# Mutating a nanobody against Synechococcus acylphosphatase

The target was acylphosphatase from Synechococcus sp.

Target sequence: MSDRVRVHVWIRGRVQGVGFRAHTEAMALHAGVQGWVRNLRDGRVEAVFEGSPAAVEAMLRWCQQGSPGSVVEAIEQRSEPPEGLPTFEIRPTV

Starting nanobody sequence: EVQLVESGGGLVQAGGSLRLSCAASGSISSIIVTGWYRQAPGKQRVVVASIFSNGRTIYSNSVKGRFTISRDNAKNTVYLQMNSLKPEDTAVYYCWLYDTSLEMYWGQGTQVTVSS

Predicted starting complex, target first:
């Protein structure tokens, strides 16, 4: 799609062990966003959101709140060329 | 515009059971995910259980096998059945939801106290 964007995020805070990945998946599926989310061994959550600019913006706004038990302290973002991802998935921890 | 009202909390002996209810009212869009978190004095909030619009459930390890989350879509109500309660389950339990606006709503909480 010509209007497709991709944003890569790294999320710091109390974001692991708090349902963050599962909630990210649910919100992405509702918003029509493709990509993935995973834990990093350094304690961060890493995600990619790919889709329309409006849908990706909605996901980024949601990430500021995070899951109900989380405390989001900082988010680093980077725009990247879209990859054409077909779904949204939870990936293994690295 | 959305109100969540918890009920069913109270004092119970260890090994006992309680059933929490959370009724949602107001201008509710379709619910994406709803659930419960708890907070004990001086402790961080912990998500206890979540139930998603497709019926999937997720539990924290500390309650898995003892607690069951369920929902009644006709009544816009979510339940938490808490069995085999332990003193460490003592906390204020809050229900929460995200609807299709991607806004979070939460209730005022209900106290659960488990005595040994």
């Amino acid at each position: 799609m010509s209007d497709r964007v991709r944003v890569h995020v790294w999320i710091r805070g109390r974001v692991q062990g708090v349902g963050f990945r599962a909630h990210t998946e649910a919100m992405a599926l509702h918003a029509g966003v493709q990509g993935w989310v995973r834990n990093l061994r350094d304690g961060r959550v890493e995600a990619v959101f790919e889709g329309s600019p409006a849908a990706v913006e909605a996901m980024l706004r949601w990430c500021q709140q995070g899951s109900p038990g989380s405390v989001v302290e900082a988010i680093e973002q980077r725009s990247e060329p879209p990859e054409g991802l077909p779904t949204f998935e939870i990936r293994p921890t690295v | 515009e959305v109100q969540l009202v918890e009920s069913g909390g109270g004092l119970v002996q260890a090994g006992g059971s309680l059933r929490l209810s959370c009724a949602a009212s107001g201008s509710i869009s379709s619910i994406i995910v709803t659930g419960w978190y708890r907070q004990a004095p001086g402790k961080q909030r912990v998500v206890v259980a979540s139930i998603f619009s497709n019926g999937r459930t997720i539990y924290s390890n500390s309650v898995k096998g003892r607690f069951t989350i369920s929902r009644d879509n006709a009544k816009n109500t979510v339940y938490l059945q808490m069995n085999s309660l332990k003193p460490e389950d003592t906390a204020v339990y809050y229900c929460w939801l995200y609807d299709t606006s991607l806004e979070m709503y939460w209730g005022q909480g209900t106290q659960v106290t488990v005595s040994s």

All structures and binding effects described here were computed by a model, and none was measured in an experiment.

## I58V and Y98D

The pairing of I58V and Y98D was predicted to be unfavorable for binding. In the parent, CDR3 residue Tyr98 lay against the target's Met27, Trp62 and Pro68 and hydrogen-bonded to its Gly66 backbone, while Ile58 in CDR2 only grazed target Ala22. The mutant could not be placed reliably, but a charged aspartate probably suited that greasy patch poorly. The starting design remained the parent.

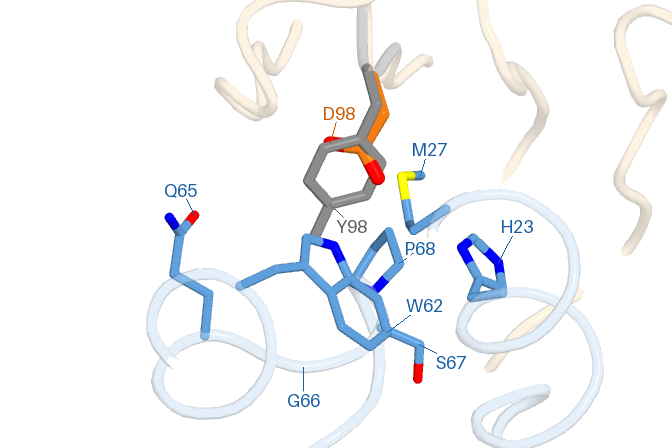
Y98D beside target Met27, Trp62, Gly66 and Pro68, with the old side chain in gray, the new one in orange and target residues in blue. Throughout, dashed lines are the polar contacts of just the one model drawn; only those that persist from model to model count as bonds in the text.

## F52Y and Y98I

For complex formation, the computed consequence of F52Y with Y98I was a loss. Phe52 in CDR2 had rested on Ala22, His23 and Ala26 of a target helix. Tyrosine added a hydroxyl there, while isoleucine removed the ring and hydrogen-bonding group at binder position 98. With no dependable structure, neither mutation could be singled out.

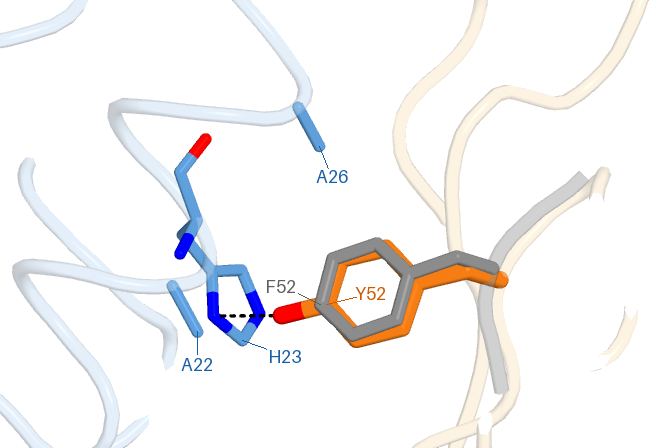
F52Y with target Ala22, His23 and Ala26.

## I32V and L102I

Judged against the parent, the mutant carrying I32V and L102I had a looser predicted hold. Ile32 in CDR1 had touched target Ala26, Met27 and His30, and Leu102 in CDR3 had met target Ala58. Both replacements stayed hydrophobic, so reach or shape may have mattered, though the mutant's contacts were unresolved.

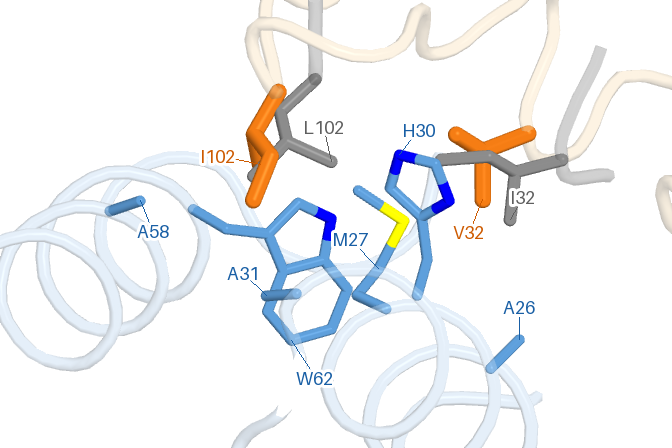
L102I and I32V among target Ala26, Met27, His30, Ala58 and Trp62.

## F52D and I58K

With F52D and I58K, the nanobody's modelled hold loosened sharply. Two hydrophobic side chains near target Ala22 became charged, and the ring covering target His23 and Ala26 disappeared. No clear binding mode emerged. Burying a charge means stripping away its water, a cost that alanines would be unlikely to repay.

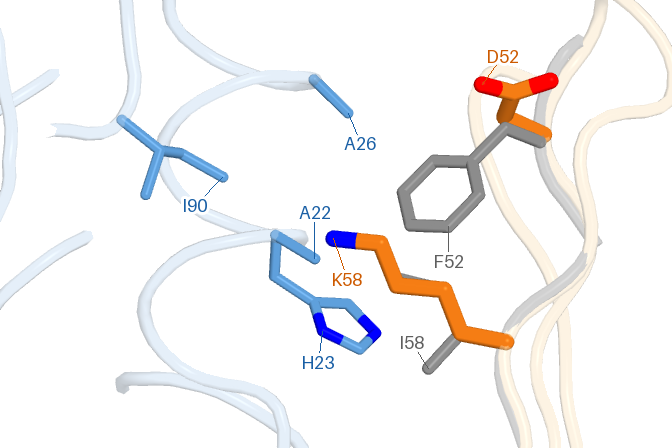
F52D and I58K laid onto the parent's pose, near target Ala22, His23 and Ala26.

## F52N and Y98F

The model estimated that F52N with Y98F greatly diminished binding. Phenylalanine kept a ring at binder position 98 but lacked a hydroxyl to offer target Gly66, and asparagine put a small polar group in place of Phe52. The latter was the bigger chemical change, although the mutant's uncertain placement left the cause open.

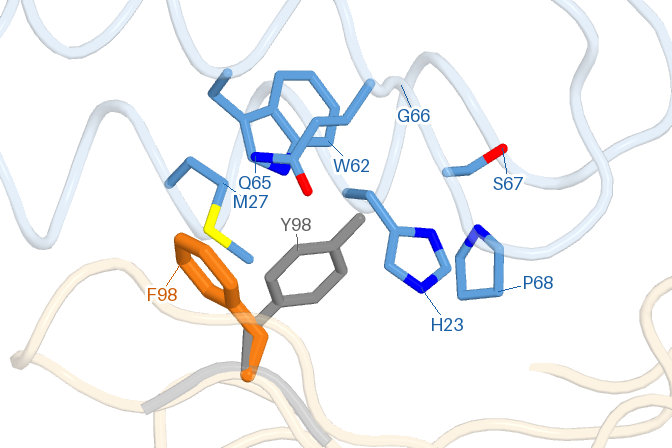
Y98F overlaid on the parent's pose, with target Met27, Trp62, Gly66 and Pro68.

## T100S and M104F

Predicted affinity increased greatly after T100S and M104F, and this mutant became the parent. In CDR3, Thr100 had touched target His30, whereas Ser100 found no steady partner. Met104 had leaned on target Pro68, but Phe104 settled against target Trp62 and Gln65, where a rigid aromatic face plausibly fitted well.

The whole nanobody also shifted. Its Tyr37 reached target Pro68, and its Ser50 both touched and hydrogen-bonded to target His23. In exchange, binder Ile32, Val33 and Phe52 lost contact with target Ala26, His23 and Ala22, respectively. The gain belonged to the pair of mutations, since neither was tested alone.

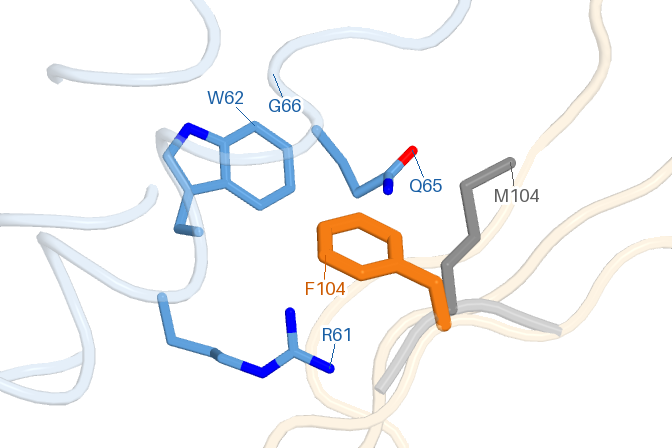
M104F with target Arg61, Trp62, Gln65 and Gly66, the old binder laid onto the new pose.

## Y98E and F104L

Y98E with F104L was computed to be strongly unfavorable. In the new parent, Tyr98 contacted target Met27 and Trp62 and hydrogen-bonded to the backbone of target Ala58. This mutant, which had no trustworthy pose, took two rings away from target Trp62 and introduced a charge. Either mutation might have disrupted that patch.

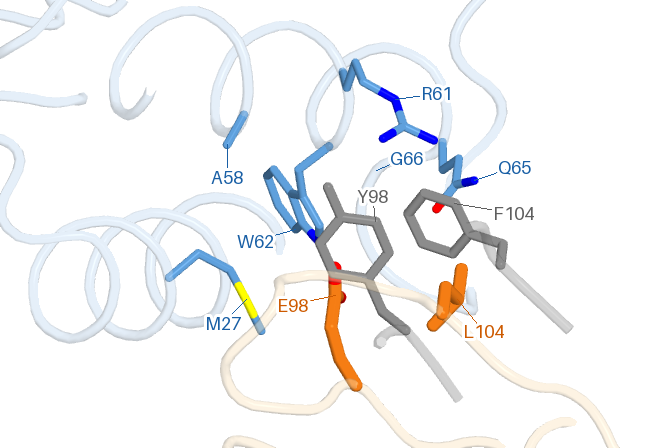
Y98E and F104L around target Met27, Ala58, Trp62 and Gln65.

## F52L and Y98E

The predicted result of F52L and Y98E was a large loss in complex formation. The parent's Phe52 spanned target His23, Ala26 and Met27, and leucine offered hydrophobicity without the flat face. No new contacts could be assigned. Glutamate at binder position 98 had now appeared in two large losses, suggesting that it was unwelcome, though each time another ring had gone too.

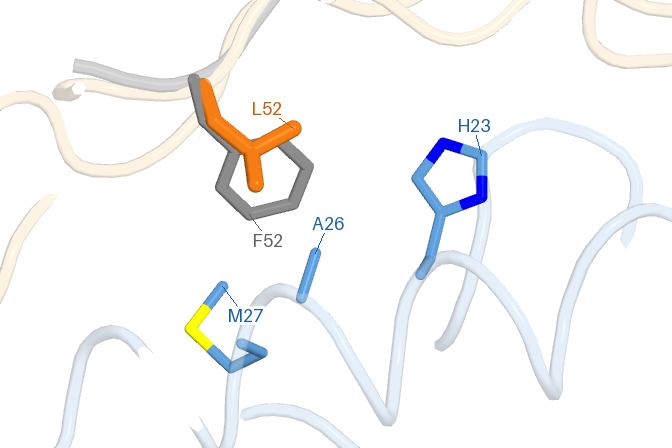
F52L superimposed on the parent's pose, beside target His23, Ala26 and Met27.

## F52I and E103S

Compared with the parent, the F52I and E103S mutant had a far looser modelled hold. Ile52 reached only Ala26 on the target, giving up His23 and Met27, and Ser103 lost the salt bridge that Glu103 had made with target Arg61. Elsewhere, binder Trp96 gained contact with target His23, while binder Val47 left target Pro68. Both the reduced packing and the missing charge pair could have contributed.

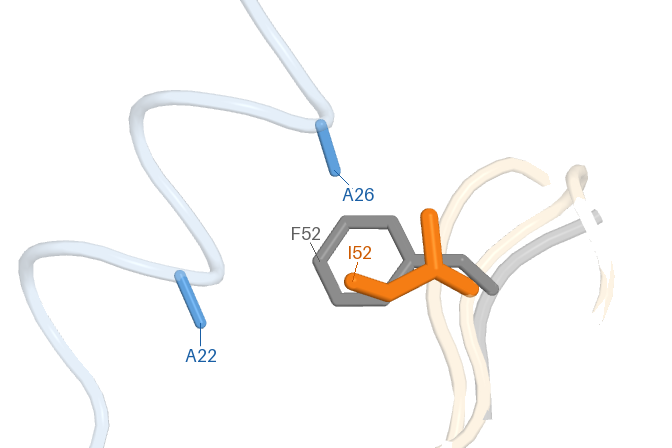
F52I with target Ala22 and Ala26, the old binder overlaid on the new pose.

## R56P and Y98V

With R56P and Y98V, the predicted hold tightened, and both mutations were carried into the next parent. Arg56 in CDR2 had formed a salt bridge with target Glu25 and touched target Ala26, but proline made no lasting contact. Val98 merely brushed target Trp62, without tyrosine's contacts to target Met27 and Ala58.

Those losses did not explain the improvement. The benefit may have been indirect: the backbone of binder Ser101 gained a hydrogen bond to target Arg61, and binder Trp96 traded target Trp62 for His23. Proline might also have stiffened CDR2.

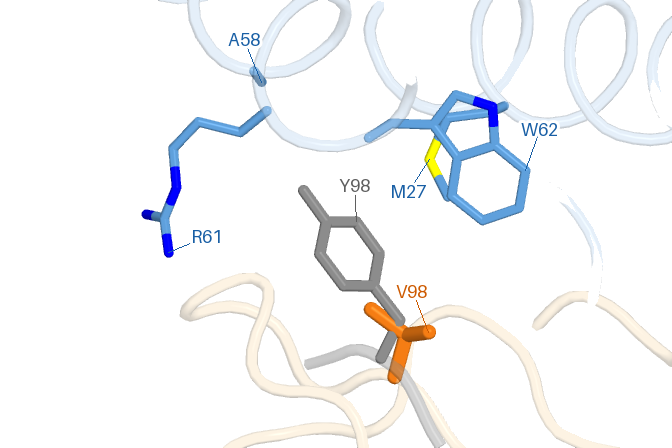
Y98V with target Met27, Ala58, Arg61 and Trp62.

## S53N and F104D

S53N together with F104D was highly unfavorable in the prediction. The parent's Ser53 had hydrogen-bonded to target His30, and its Phe104 had lain against target Trp62 and Gln65. Aspartate was probably a poor substitute for that ring, and the longer asparagine may have spoiled the hydrogen bond, but no reliable structure showed either effect.

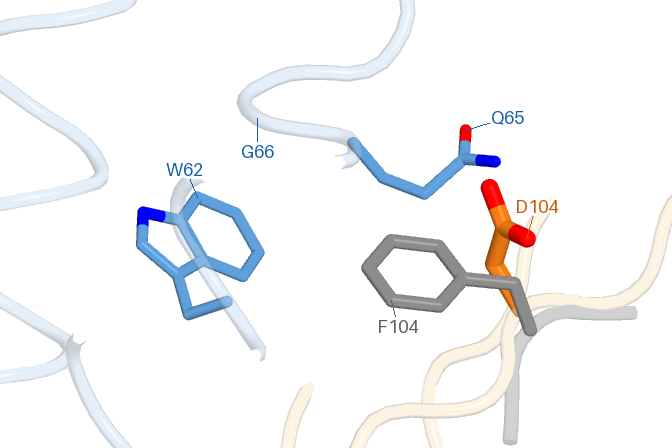
F104D laid onto the parent's pose, near target Trp62, Gln65 and Gly66.

## I58H and S101D

I58H and S101D brought a steep computed loss in complex formation. By this stage, binder Ile58 sat against target Ala22 and His23, where a more polar histidine may have fitted badly. Ser101 had bonded to target Arg61 through its own backbone, so aspartate could in principle have kept that link. The mutant's geometry was too uncertain to tell.

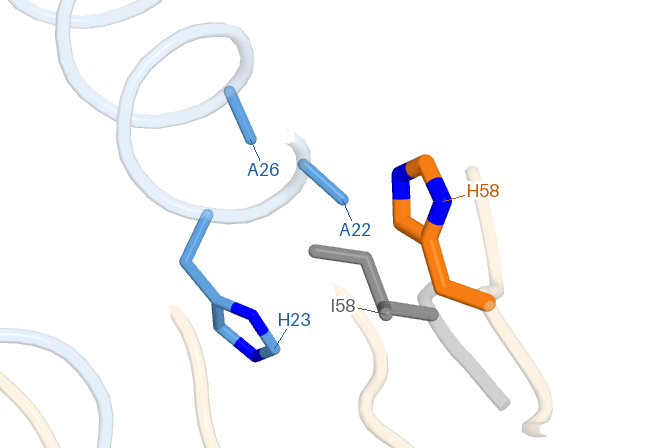
I58H beside target Ala22, His23 and Ala26.

## I58L and F104N

Relative to the parent, the expected hold of the I58L and F104N mutant was much looser. Leucine moved the branch point of the side chain facing target Ala22 and His23, while asparagine replaced the ring beside target Trp62 and Gln65. Losing the ring seemed the likelier cause, though the model settled on no arrangement that could confirm it.

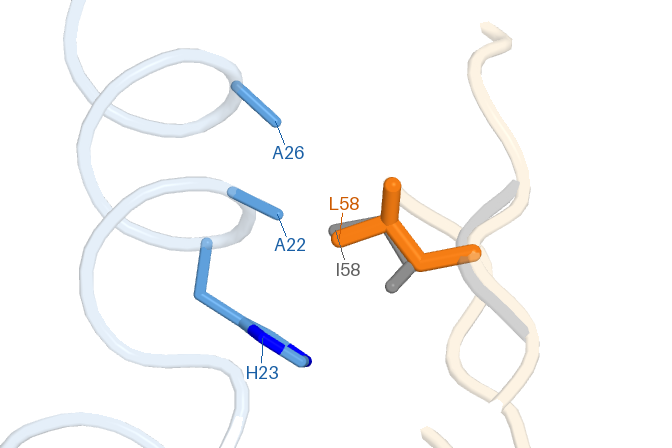
I58L overlaid on the parent's pose, with target Ala22, His23 and Ala26.

## N54D and F104Y

With N54D and F104Y, the computed hold loosened markedly. Binder Asn54 had only skimmed target Leu29 and His30, and aspartate introduced a charge at that edge. Tyrosine added a hydroxyl to the ring that had met target Trp62 and Gln65. The mutant had no clear pose, and the old contacts did not explain so large a drop.

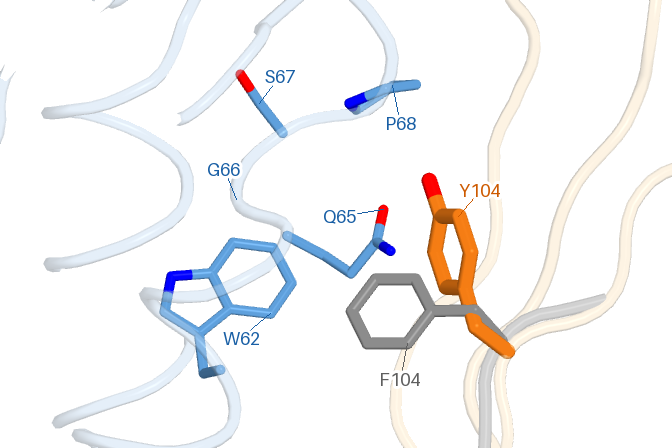
F104Y superimposed on the parent's pose, near target Trp62, Gln65, Gly66 and Pro68.

## I32V and F104Y

The model estimated that I32V with F104Y left binding about the same, so the parent was kept. Val32 preserved isoleucine's contacts with target Met27 and His30. Tyr104 stayed against target Trp62 and Gln65 and added a hydrogen bond to the target's Gly66 backbone, with no net gain for the pair. This pointed toward N54D as the previous mutant's problem, unless I32V was masking a cost here.

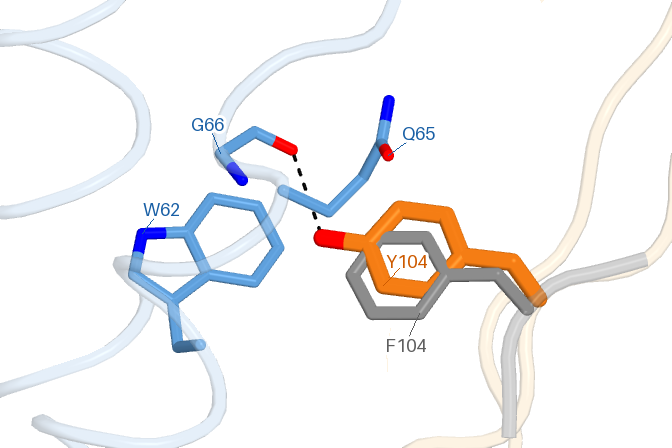
F104Y with target Trp62, Gln65 and Gly66.

## S50G and F104W

Predicted affinity fell far below the parent's after S50G and F104W. Glycine removed the serine side chain that had met target His23, and tryptophan enlarged the ring next to target Trp62 and Gln65. A lost hydrogen bond and crowding were both plausible, but the complex could not be modelled with confidence.

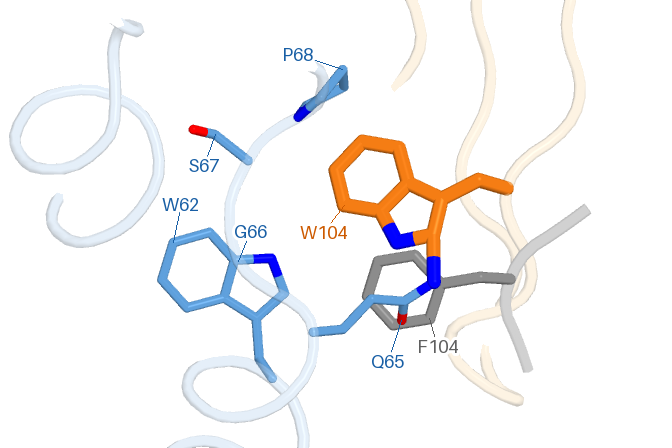
F104W among target Trp62, Gln65, Gly66 and Pro68.

## P56R and S101D

The combination of P56R and S101D was predicted to be very unfavorable. Arg56 regained its salt bridge with target Glu25 and its contact with target Ala26, while Asp101 lost serine's backbone hydrogen bond to target Arg61 and formed no salt bridge instead. S101D had now featured in two large losses, making it a suspect, although removing the proline may also have hurt.

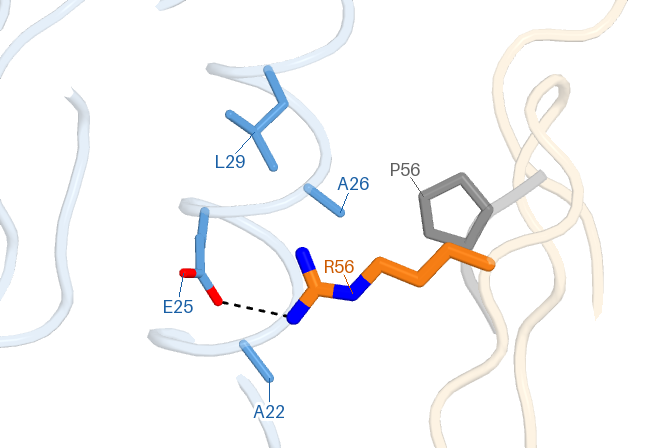
P56R with target Ala22, Glu25, Ala26 and Leu29.

## S50N and F52Q

For S50N and F52Q, the modelled consequence was a heavy loss in complex formation. Both original residues had engaged target His23, and Phe52 had also covered target Ala26 and Met27. The new side chains could not be located reliably, but two polar amides probably failed to replace a compact hydroxyl beside a broad ring.

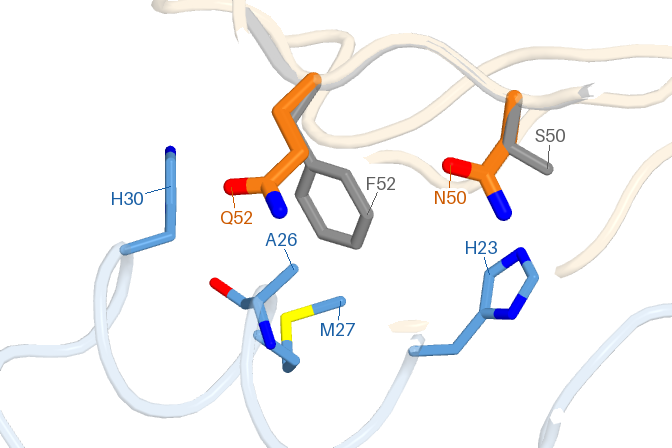
F52Q and S50N laid onto the parent's pose, beside target His23, Ala26, Met27 and His30.

## P56D and I58V

Set against the parent, the P56D and I58V mutant had a much weaker predicted hold. Pro56 had no steady target contact to lose, but aspartate may have been repelled by target Glu25. Valine shortened the side chain that had reached target Ala22 and His23. Without a dependable pose, both explanations remained tentative.

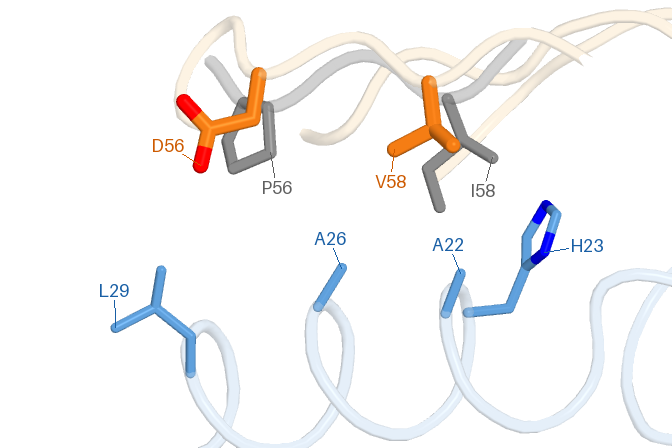
I58V and P56D overlaid on the parent's pose, near target Ala22, His23, Ala26 and Leu29.

## The final design: R56P, Y98V, T100S and M104F

The best design combined T100S and M104F with R56P and Y98V. It was predicted to bind far better than the starting nanobody, and its interface was modelled with moderate confidence.

Final sequence: EVQLVESGGGLVQAGGSLRLSCAASGSISSIIVTGWYRQAPGKQRVVVASIFSNGPTIYSNSVKGRFTISRDNAKNTVYLQMNSLKPEDTAVYYCWLVDSSLEFYWGQGTQVTVSS

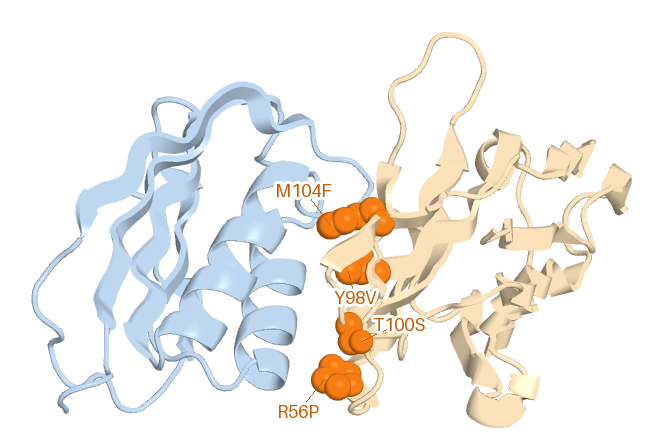
The whole final complex, with the target in pale blue, the binder in pale orange and the side chains from R56P, Y98V, T100S and M104F as orange spheres.

## What this target wants from a binder

The predictions favored hydrophobic cover over two helical stretches of the target, edged with polar contacts. Along the first, binder Phe52 covered target His23, Ala26 and Met27, flanked by the aliphatic Ile32 and Ile58. The binder's small Ser50 and Ser53 supplied hydrogen bonds to target His23 and His30, respectively.

Along the second, the model favored phenylalanine at binder position 104 against target Trp62 and Gln65, with tyrosine tolerated in one pairing. Target Arg61 was held by the binder's Ser101 backbone, hydrophobic Leu102 and acidic Glu103. Beyond the helices, binder Tyr37, Arg45, Val47 and Trp96 gathered around target Pro68, and binder Gln44 hydrogen-bonded to target Arg14.

The predictions disfavored mutants that replaced Phe52 or Ile58, put leucine, tryptophan or a small polar residue at binder position 104, or added an acid at binder positions 54, 56, 98 or 101. Because mutations always came in pairs, these were trends and could not be read as single-residue effects. Nor did every attractive contact need saving: the model preferred Pro56 and Val98 together, even at the price of a salt bridge and a well-packed tyrosine.